Substitutions in a nanobody against translation initiation factor IF-1

The starting design was a nanobody of 118 residues, set with all three CDR loops against the strands and adjoining loops of translation initiation factor IF-1 from Actinomycetota. All structures and binding outcomes here were computed predictions, and none was measured in an experiment. Numbering runs sequentially along each chain.

Target: MSNDDYIKASGTVLQVMGNATFKVEVEGGLEVMAKAAGRMRRGRKIRILPGDKVEVEVSTYDPTKGRIVWRYR

Starting design: QVQLQESGGGLVQAGGSLRLSCAASGSSLSKYNAGWYRQAPGKEREFVAAISSLGGTEYADSVKGRFTISRDNAKNTVYLQMNSLKPEDTAVYYCAVGRGLQEDFDYWGQGTQVTVSS

Folding the sequences together gives this model.
């Protein structure tokens, strides 16, 4: 992994896709398919709903893909 | 593997200030979320403050306006500035970091004692 393999972006969750995957709209109306990071995959329940404000790491290699790293309360 | 070491704790009178530092080694923190938690004797560990990899911050209601979390990625360090300290702030303070969603921290420090006398 080189440094800056990801760009950081703020966005709004548009849709819950299941399997800890979410469609997120970031600046410019761009859509990112993002997986929730962390313990969501290991059975912890962190609820992310449409309309939630989130921070995503967006892949520089495939900018349609990302990882949600923060949900604003 | 990230190793975390807190420092800056100590004894301080009510109304005073302390600055806690959390120095990391083993990996750069630039992509990590970070937070501070505290535990007083006989109580559950509780959230104090967190800062995202993008710099967004959140605080427990009991510390809002008095505590400030910050980070210096060049020094690989997270800080907690604690002002207007009260005896109820007495606790062991723990630094934590992770790449997961908030409160999903993978690495924890050993803790530093903060004691606020009246």
């Amino acid at each position: 992994m080189s440094n800056d393999d990801y760009i950081k972006a703020s966005g709004t969750v548009l849709q819950v896709m299941g399997n800890a995957t979410f469609k997120v709209e970031v600046e410019g109306g761009l859509e990112v398919m993002a997986k929730a990071a962390g313990r969501m995959r290991r059975g912890r329940k962190i609820r992310i709903l449409p309309g939630d404000k989130v921070e995503v790491e967006v892949s520089t290699y495939d900018p349609t893909k990302g990882r949600i790293v923060w949900r604003y309360r | 593997q990230v190793q975390l070491q807190e420092s800056g704790g100590g004894l301080v009178q009510a109304g005073g200030s302390l600055r806690l530092s959390c120095a990391a080694s083993g990996s750069s923190l630039s992509k990590y979320n970070a937070g501070w938690y505290r535990q007083a004797p006989g109580k559950e560990r509780e959230f104090v403050a967190a800062i995202s990899s993008l710099g967004g911050t959140e605080y427990a209601d009991s510390v809002k306006g008095r505590f400030t979390i910050s980070r210096d990625n060049a020094k690989n360090t997270v800080y907690l500035q604690m002002n207007s300290l009260k005896p109820e702030d007495t606790a062991v303070y723990y630094c934590a970091v992770g790449r997961g969603l908030q409160e999903d921290f993978d690495y924890w420090g050993q803790g530093t004692q903060v004691t606020v006398s009246s």

The binder's Asn33, Ala50, Ser52, Leu101 and Gln102 gathered around target Trp70. Binder Ser30, Ser53 and Leu54 met target Lys8. In CDR3, Arg99 formed a salt bridge with target Glu57, while Asp104 and Asp106 paired with target Arg39.

The first mutant, p.Ser53Ile + p.Gly100Asn, scored far above the starting design and became the running best. Binder Ser53 had offered target Lys8 a backbone hydrogen bond; isoleucine instead packed against Lys8 and Val69, plausibly a good match for the lysine's hydrocarbon stem and the nonpolar valine. Binder Asn100 rested on target Gly38, which glycine had only grazed, and binder Leu54 gained contact with target Ser10.

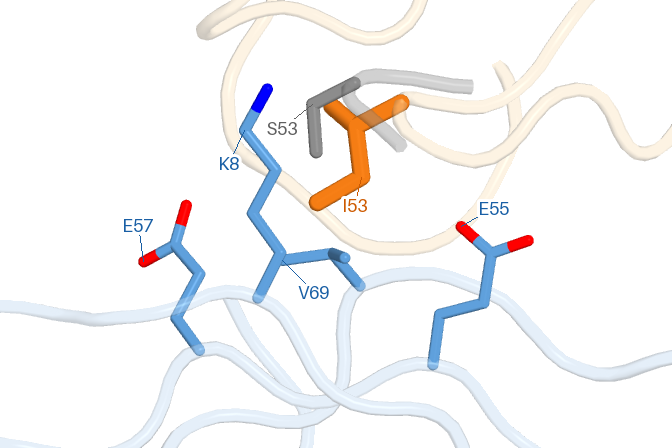
The p.Ser53Ile site with target Lys8, Glu55, Glu57 and Val69, showing the old side chain in gray, the new one in orange and target residues in blue. Only one of the repeated predictions is pictured each time, with dashes for its possible hydrogen bonds; the text counts only contacts that most of the models share.

With p.Ser52Met + p.Gly55Ile + p.Gly56Glu, predicted binding was far weaker. No reliable pose emerged. Binder Ser52 had hydrogen-bonded to target Glu55 while lying against Trp70. Methionine lacks that hydroxyl, and replacing both glycines may also have strained the CDR2 turn.

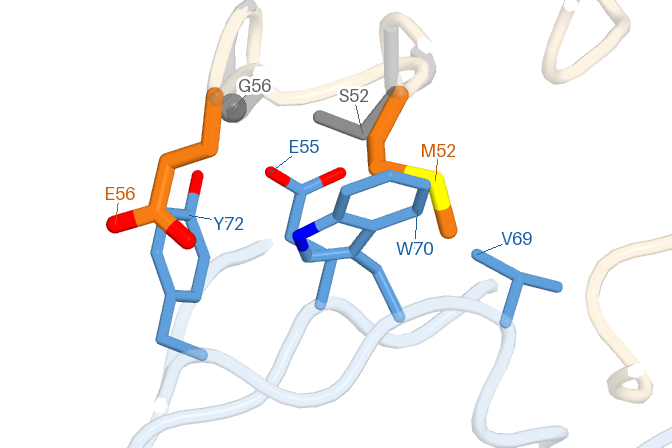
The p.Ser52Met and p.Gly56Glu substitutions laid onto the earlier pose, with target Glu55, Trp70 and Tyr72.

The mutant p.Asn100Gly + p.Asp104Glu scored about level with the running best and was not kept. Binder Glu104 preserved the hydrogen bond to the backbone of target Arg39 and took up packing on Gly38, which position 100 largely gave up. Binder Leu101 lost a backbone hydrogen bond to target Ala37. That Asn100 could go suggested, without proving it, that Ile53 had supplied the earlier gain.

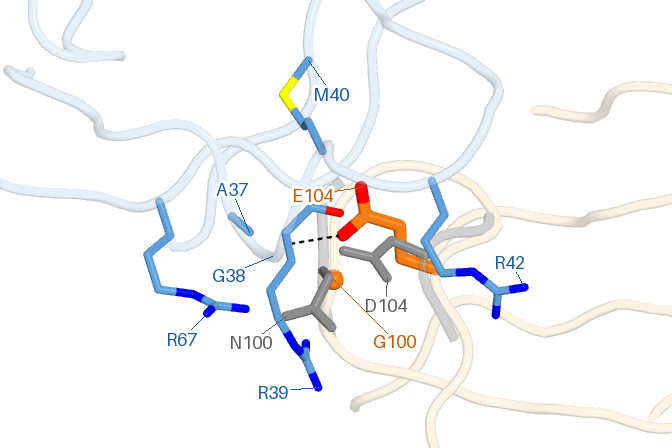
The p.Asp104Glu and p.Asn100Gly sites with target Ala37, Gly38 and Arg39.

The modelled interaction became much weaker with p.Asn33Lys + p.Ser52Thr + p.Gly55Ser. Binder Lys33 still lay on target Trp70 but lacked the asparagine's hydrogen bond to the Val69 backbone. Binder Thr52 kept the bond to target Glu55 and added one to Tyr72, while Ser55 made no lasting contact. The lost backbone bond was a plausible cost, though not an isolated one.

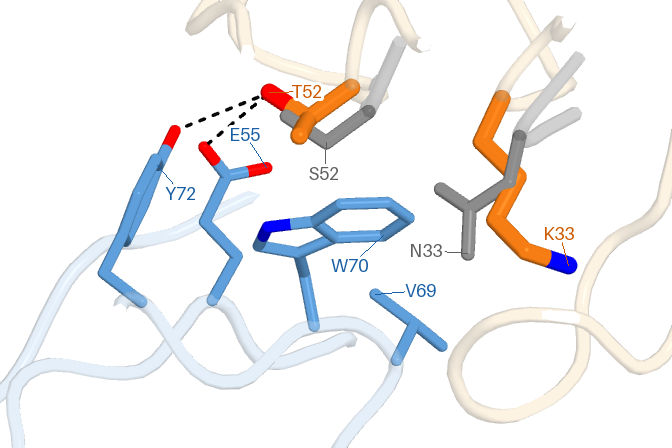
The p.Ser52Thr and p.Asn33Lys sites with target Glu55, Val69, Trp70 and Tyr72.

Next, p.Ser30Thr + p.Thr57Asn + p.Leu101Ile scored below the running best. Contacts at binder positions 30 and 57 were unchanged. Binder Leu101 had nestled among target Met40, Ile46, Ile68, Val69 and Trp70, whereas isoleucine packed against only Ile46 and Val69. Branching nearer the backbone probably suited this hydrophobic patch less well.

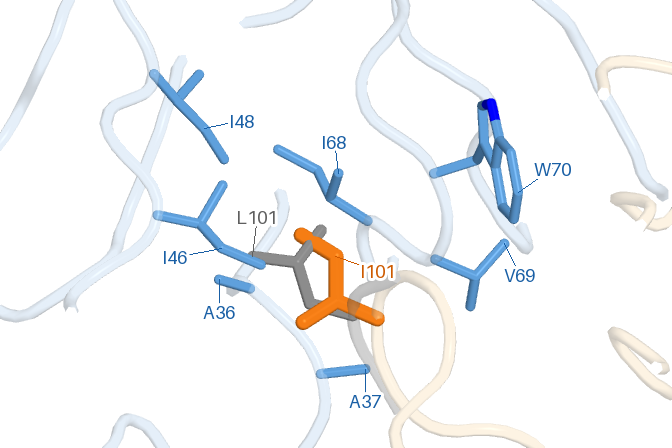
The p.Leu101Ile site with target Ile46, Ile68, Val69 and Trp70.

For p.Ser30Asp + p.Leu54Asn, predicted binding was much weaker. Binder Asp30 lost the backbone hydrogen bond to target Lys8 and, despite its opposite charge, formed no salt bridge. Binder Asn54 held on to target Glu55 but gave up the leucine's packing on Lys8, Ala9 and Ser10. Both changes thus loosened the hold on Lys8, which may explain the decline.

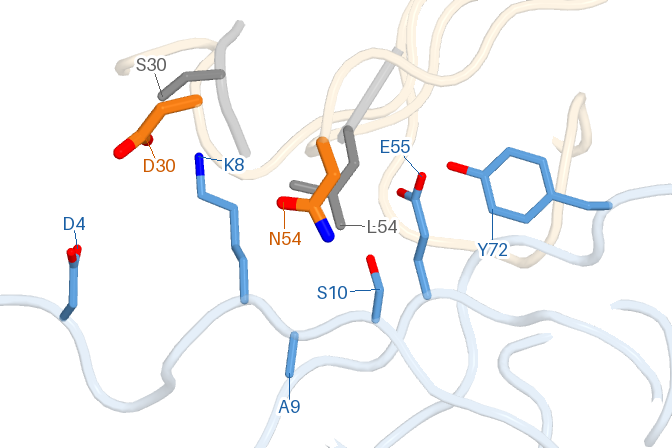
The p.Leu54Asn and p.Ser30Asp sites with target Lys8, Ala9, Ser10 and Glu55.

The mutant p.Leu54Phe + p.Leu101Gly + p.Glu103Tyr scored far below the running best. The model could not place it with confidence. Glycine removed the binder side chain that had filled the hydrophobic patch, a likely cause, but Leu54 was replaced too, and tyrosine could not reproduce the salt bridge from binder Glu103 to target Arg44.

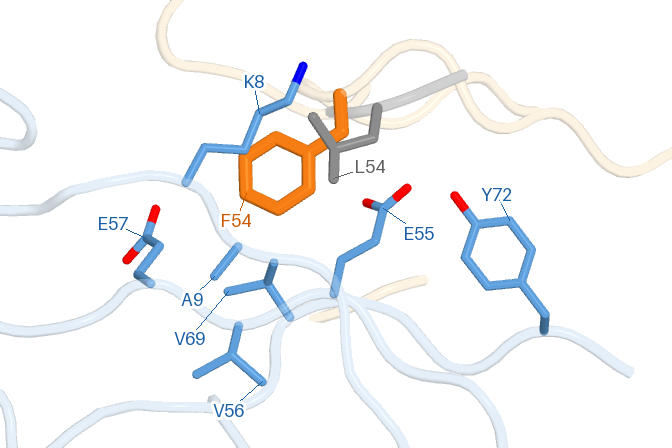
The p.Leu54Phe site with target Lys8, Ala9 and Glu55.

With p.Lys31Asp + p.Gly55Arg, the modelled interaction got stronger, and this mutant became the running best. Binder Lys31 had paired with target Asp4; aspartate instead formed a salt bridge with Lys8 and both packed on and hydrogen-bonded to Tyr6. Binder Arg55, like the glycine, scarcely met target Glu55, and binder Asp104 lost its bond to the target Arg39 backbone. The contacts pointed to Asp31 as the likelier contributor.

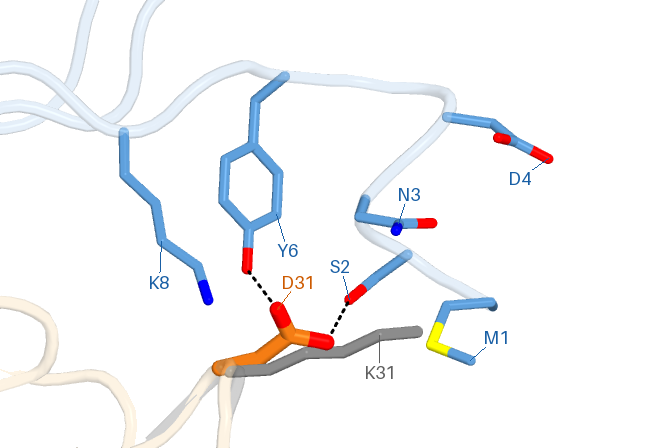
The p.Lys31Asp site with target Asp4, Tyr6 and Lys8.

Predicted binding was far weaker for p.Asp31Glu + p.Glu58Gln + p.Asn100Arg. Binder Glu31 kept the hydrogen bond to target Tyr6 and touched Asn3, but lost the Tyr6 packing and the Lys8 salt bridge. Binder Gln58 stayed on target Trp70. Binder Arg100 packed on target Ala37 and Gly38 while bringing positive charge close to Arg39. Repulsion and the missing bridge could both have mattered.

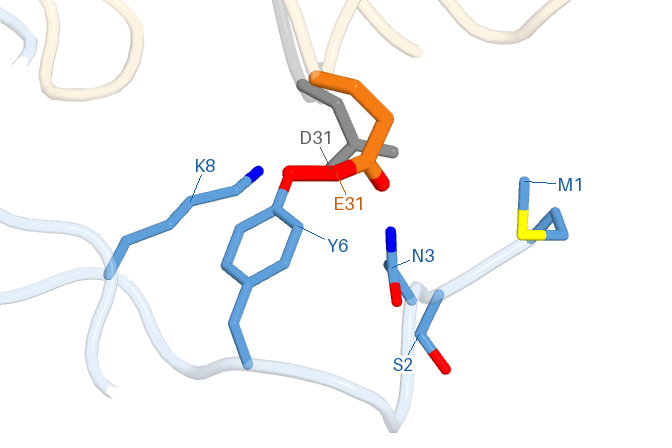
The p.Asp31Glu site with target Asn3, Tyr6 and Lys8.

The mutant p.Asn100Gly + p.Glu103Thr + p.Asp104Glu scored above the running best and replaced it. The salt bridge from binder position 104 moved from target Arg39 to Arg44. Binder Arg99 gained a hydrogen bond to target Tyr6 and binder Gln102 reached target Ile46, although position 100 receded from target Gly38 and binder Leu101 lost its bond to target Ala37. Neither residue at binder position 103 made steady contact. The other two substitutions had been neutral together earlier, so the gain may have depended on Thr103 or on the changed background.

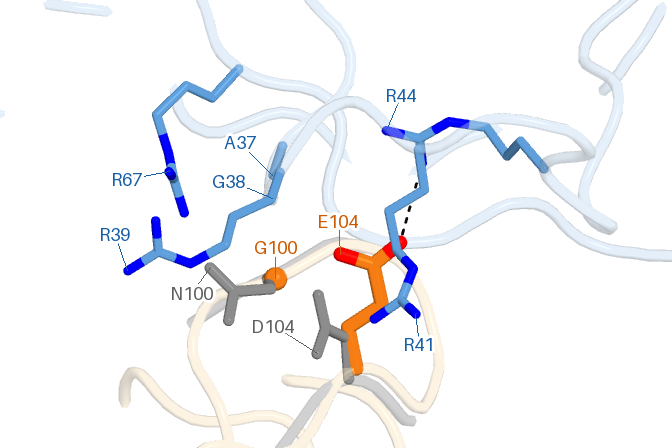
The p.Asp104Glu and p.Asn100Gly sites with target Gly38, Arg39 and Arg44.

With p.Ile51Met + p.Glu58Val, the modelled interaction got weaker. Binder position 51 still only brushed target Trp70 and position 58 still packed on it, so local contacts did not explain the result. Elsewhere, binder Glu104 lost its bridge to target Arg44, and binder Asp31 gained a hydrogen bond to target Asn3.

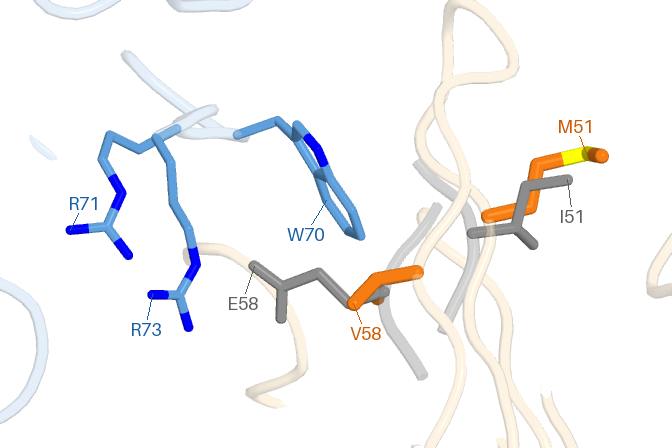
The p.Glu58Val and p.Ile51Met sites with target Trp70, Arg71 and Arg73.

Then p.Asp31Arg + p.Leu54Tyr + p.Leu101Phe scored below the running best. Binder Arg31 traded the bridge with target Lys8 for one with Glu57, lost the Tyr6 hydrogen bond and sat near the like-charged Arg67. Binder Tyr54 no longer packed on target Ser10, and binder Phe101 left target Ile46 for Ile48 and Arg71. New contacts from binder Ser30 and Ile53 came with losses at Arg99 and Gln102. The larger side chains seemed to rearrange the interface without improving its fit.

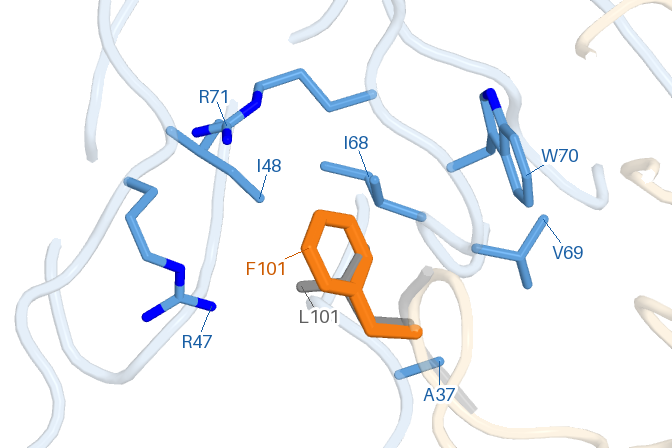
The p.Leu101Phe site with target Ile48, Ile68, Val69, Trp70 and Arg71.

For p.Ile53Arg + p.Leu101Phe + p.Gln102Leu, predicted binding was much weaker. No dependable pose was found. Arginine put a positive charge where binder Ile53 had lain on target Lys8, and leucine removed the amide of binder Gln102, which had hydrogen-bonded to the target Arg71 backbone. Phe101 had allowed a pose in the previous mutant, so it was unlikely to be the sole cause.

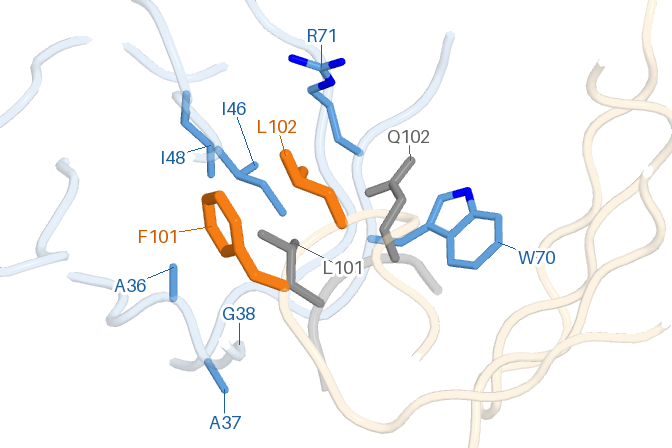
The p.Leu101Phe and p.Gln102Leu sites with target Ile46, Ile48, Trp70 and Arg71.

The modelled interaction weakened with p.Asp31Glu + p.Leu54Arg. This time binder Glu31 kept the bridge to target Lys8, though it again lost the Tyr6 packing. Binder Arg54 gained a salt bridge to target Glu27 and a hydrogen bond to Ser10 but stopped packing on Lys8. Binder Glu104 left target Arg44 for the Arg39 backbone. The new polar contacts apparently did not make up for these losses.

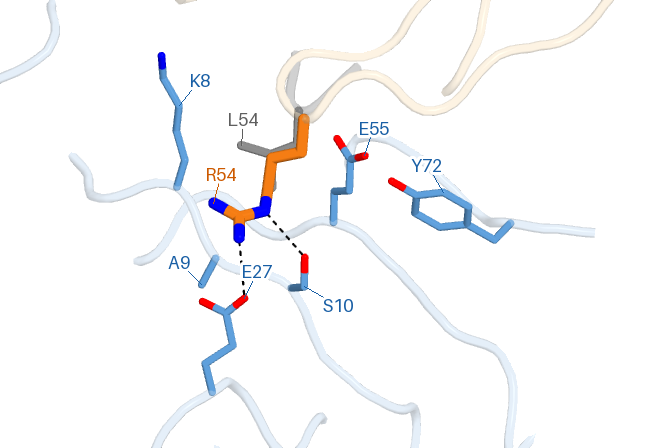
The p.Leu54Arg site with target Lys8, Ser10, Glu27 and Glu55.

The mutant p.Ser52Phe + p.Leu54Tyr + p.Arg55Tyr scored far below the running best. Its placement on the target was uncertain. Tyr54 had been accommodated before, so suspicion fell on the other rings, especially binder Phe52, which put bulk beside target Trp70 and could not hydrogen-bond to Glu55 as serine had.

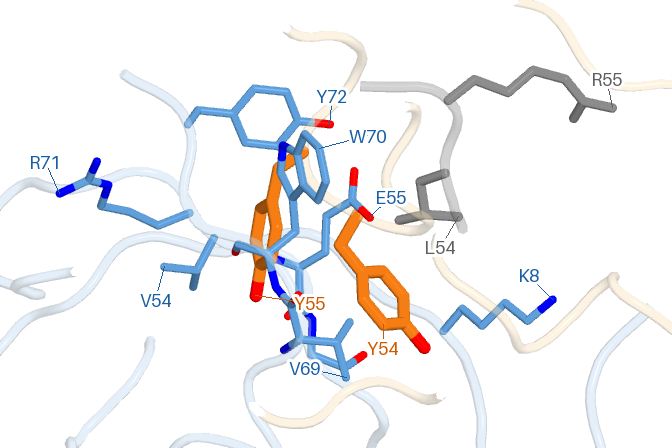
The p.Leu54Tyr and p.Arg55Tyr substitutions laid onto the earlier pose, with target Lys8, Glu55, Trp70 and Tyr72.

With p.Ser30Val + p.Arg99His + p.Gln102Glu, predicted binding was far weaker. The model settled on no trustworthy pose. Binder Arg99 had linked target Tyr6, Glu57 and Arg67, and a shorter, mostly neutral histidine would hardly sustain the Glu57 salt bridge. Glutamate at binder position 102 also lacked the amide donor that could bond to the target Arg71 backbone. Neither effect could be separated from that of Val30.

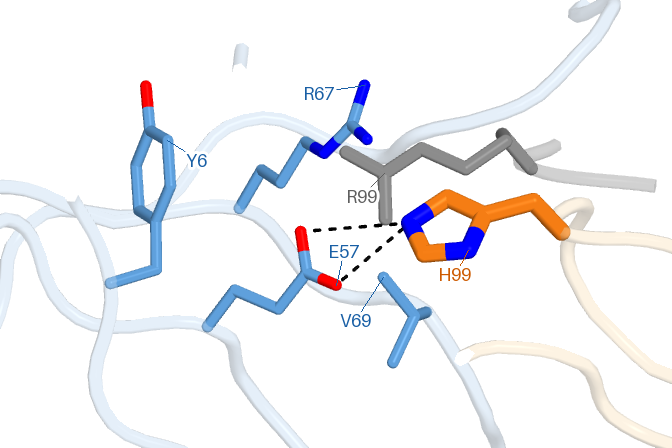
The p.Arg99His site with target Tyr6, Glu57 and Arg67.

The best design overall carried p.Lys31Asp + p.Ser53Ile + p.Gly55Arg + p.Glu103Thr + p.Asp104Glu, with position 100 back to glycine. It scored far above the start, and its interface was predicted with confidence.

Final design: QVQLQESGGGLVQAGGSLRLSCAASGSSLSDYNAGWYRQAPGKEREFVAAISILRGTEYADSVKGRFTISRDNAKNTVYLQMNSLKPEDTAVYYCAVGRGLQTEFDYWGQGTQVTVSS

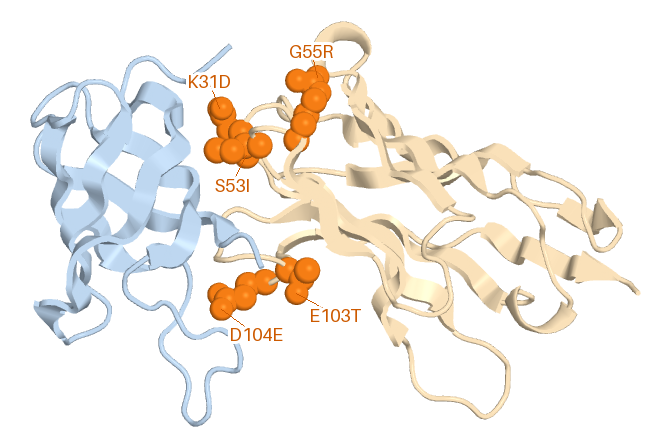
The whole final complex, with the target in pale blue, the binder in pale orange and side chains that differ from the start as orange spheres.

Because substitutions always came in groups, the preferences at single positions remained inferences. The predictions favored leucine at binder position 101 on the patch of target Ile46, Ile68, Val69 and Trp70, with the amides of binder Asn33 and Gln102 bonding to the neighboring target backbone. Around target Lys8 they favored nonpolar packing from binder Ile53 and Leu54, the backbone bond from Ser30, and a short acid at position 31 that also reached target Tyr6. Target Glu55 was best served by the small hydroxyl of binder Ser52, target Glu57 by binder Arg99, and target Arg44, less certainly, by binder Glu104. The predictions argued against bulk at binder position 52, polar or aromatic replacements for Leu54, reshaping or removing the Leu101 side chain, and new positive charge near target Lys8, Arg39 or Arg67.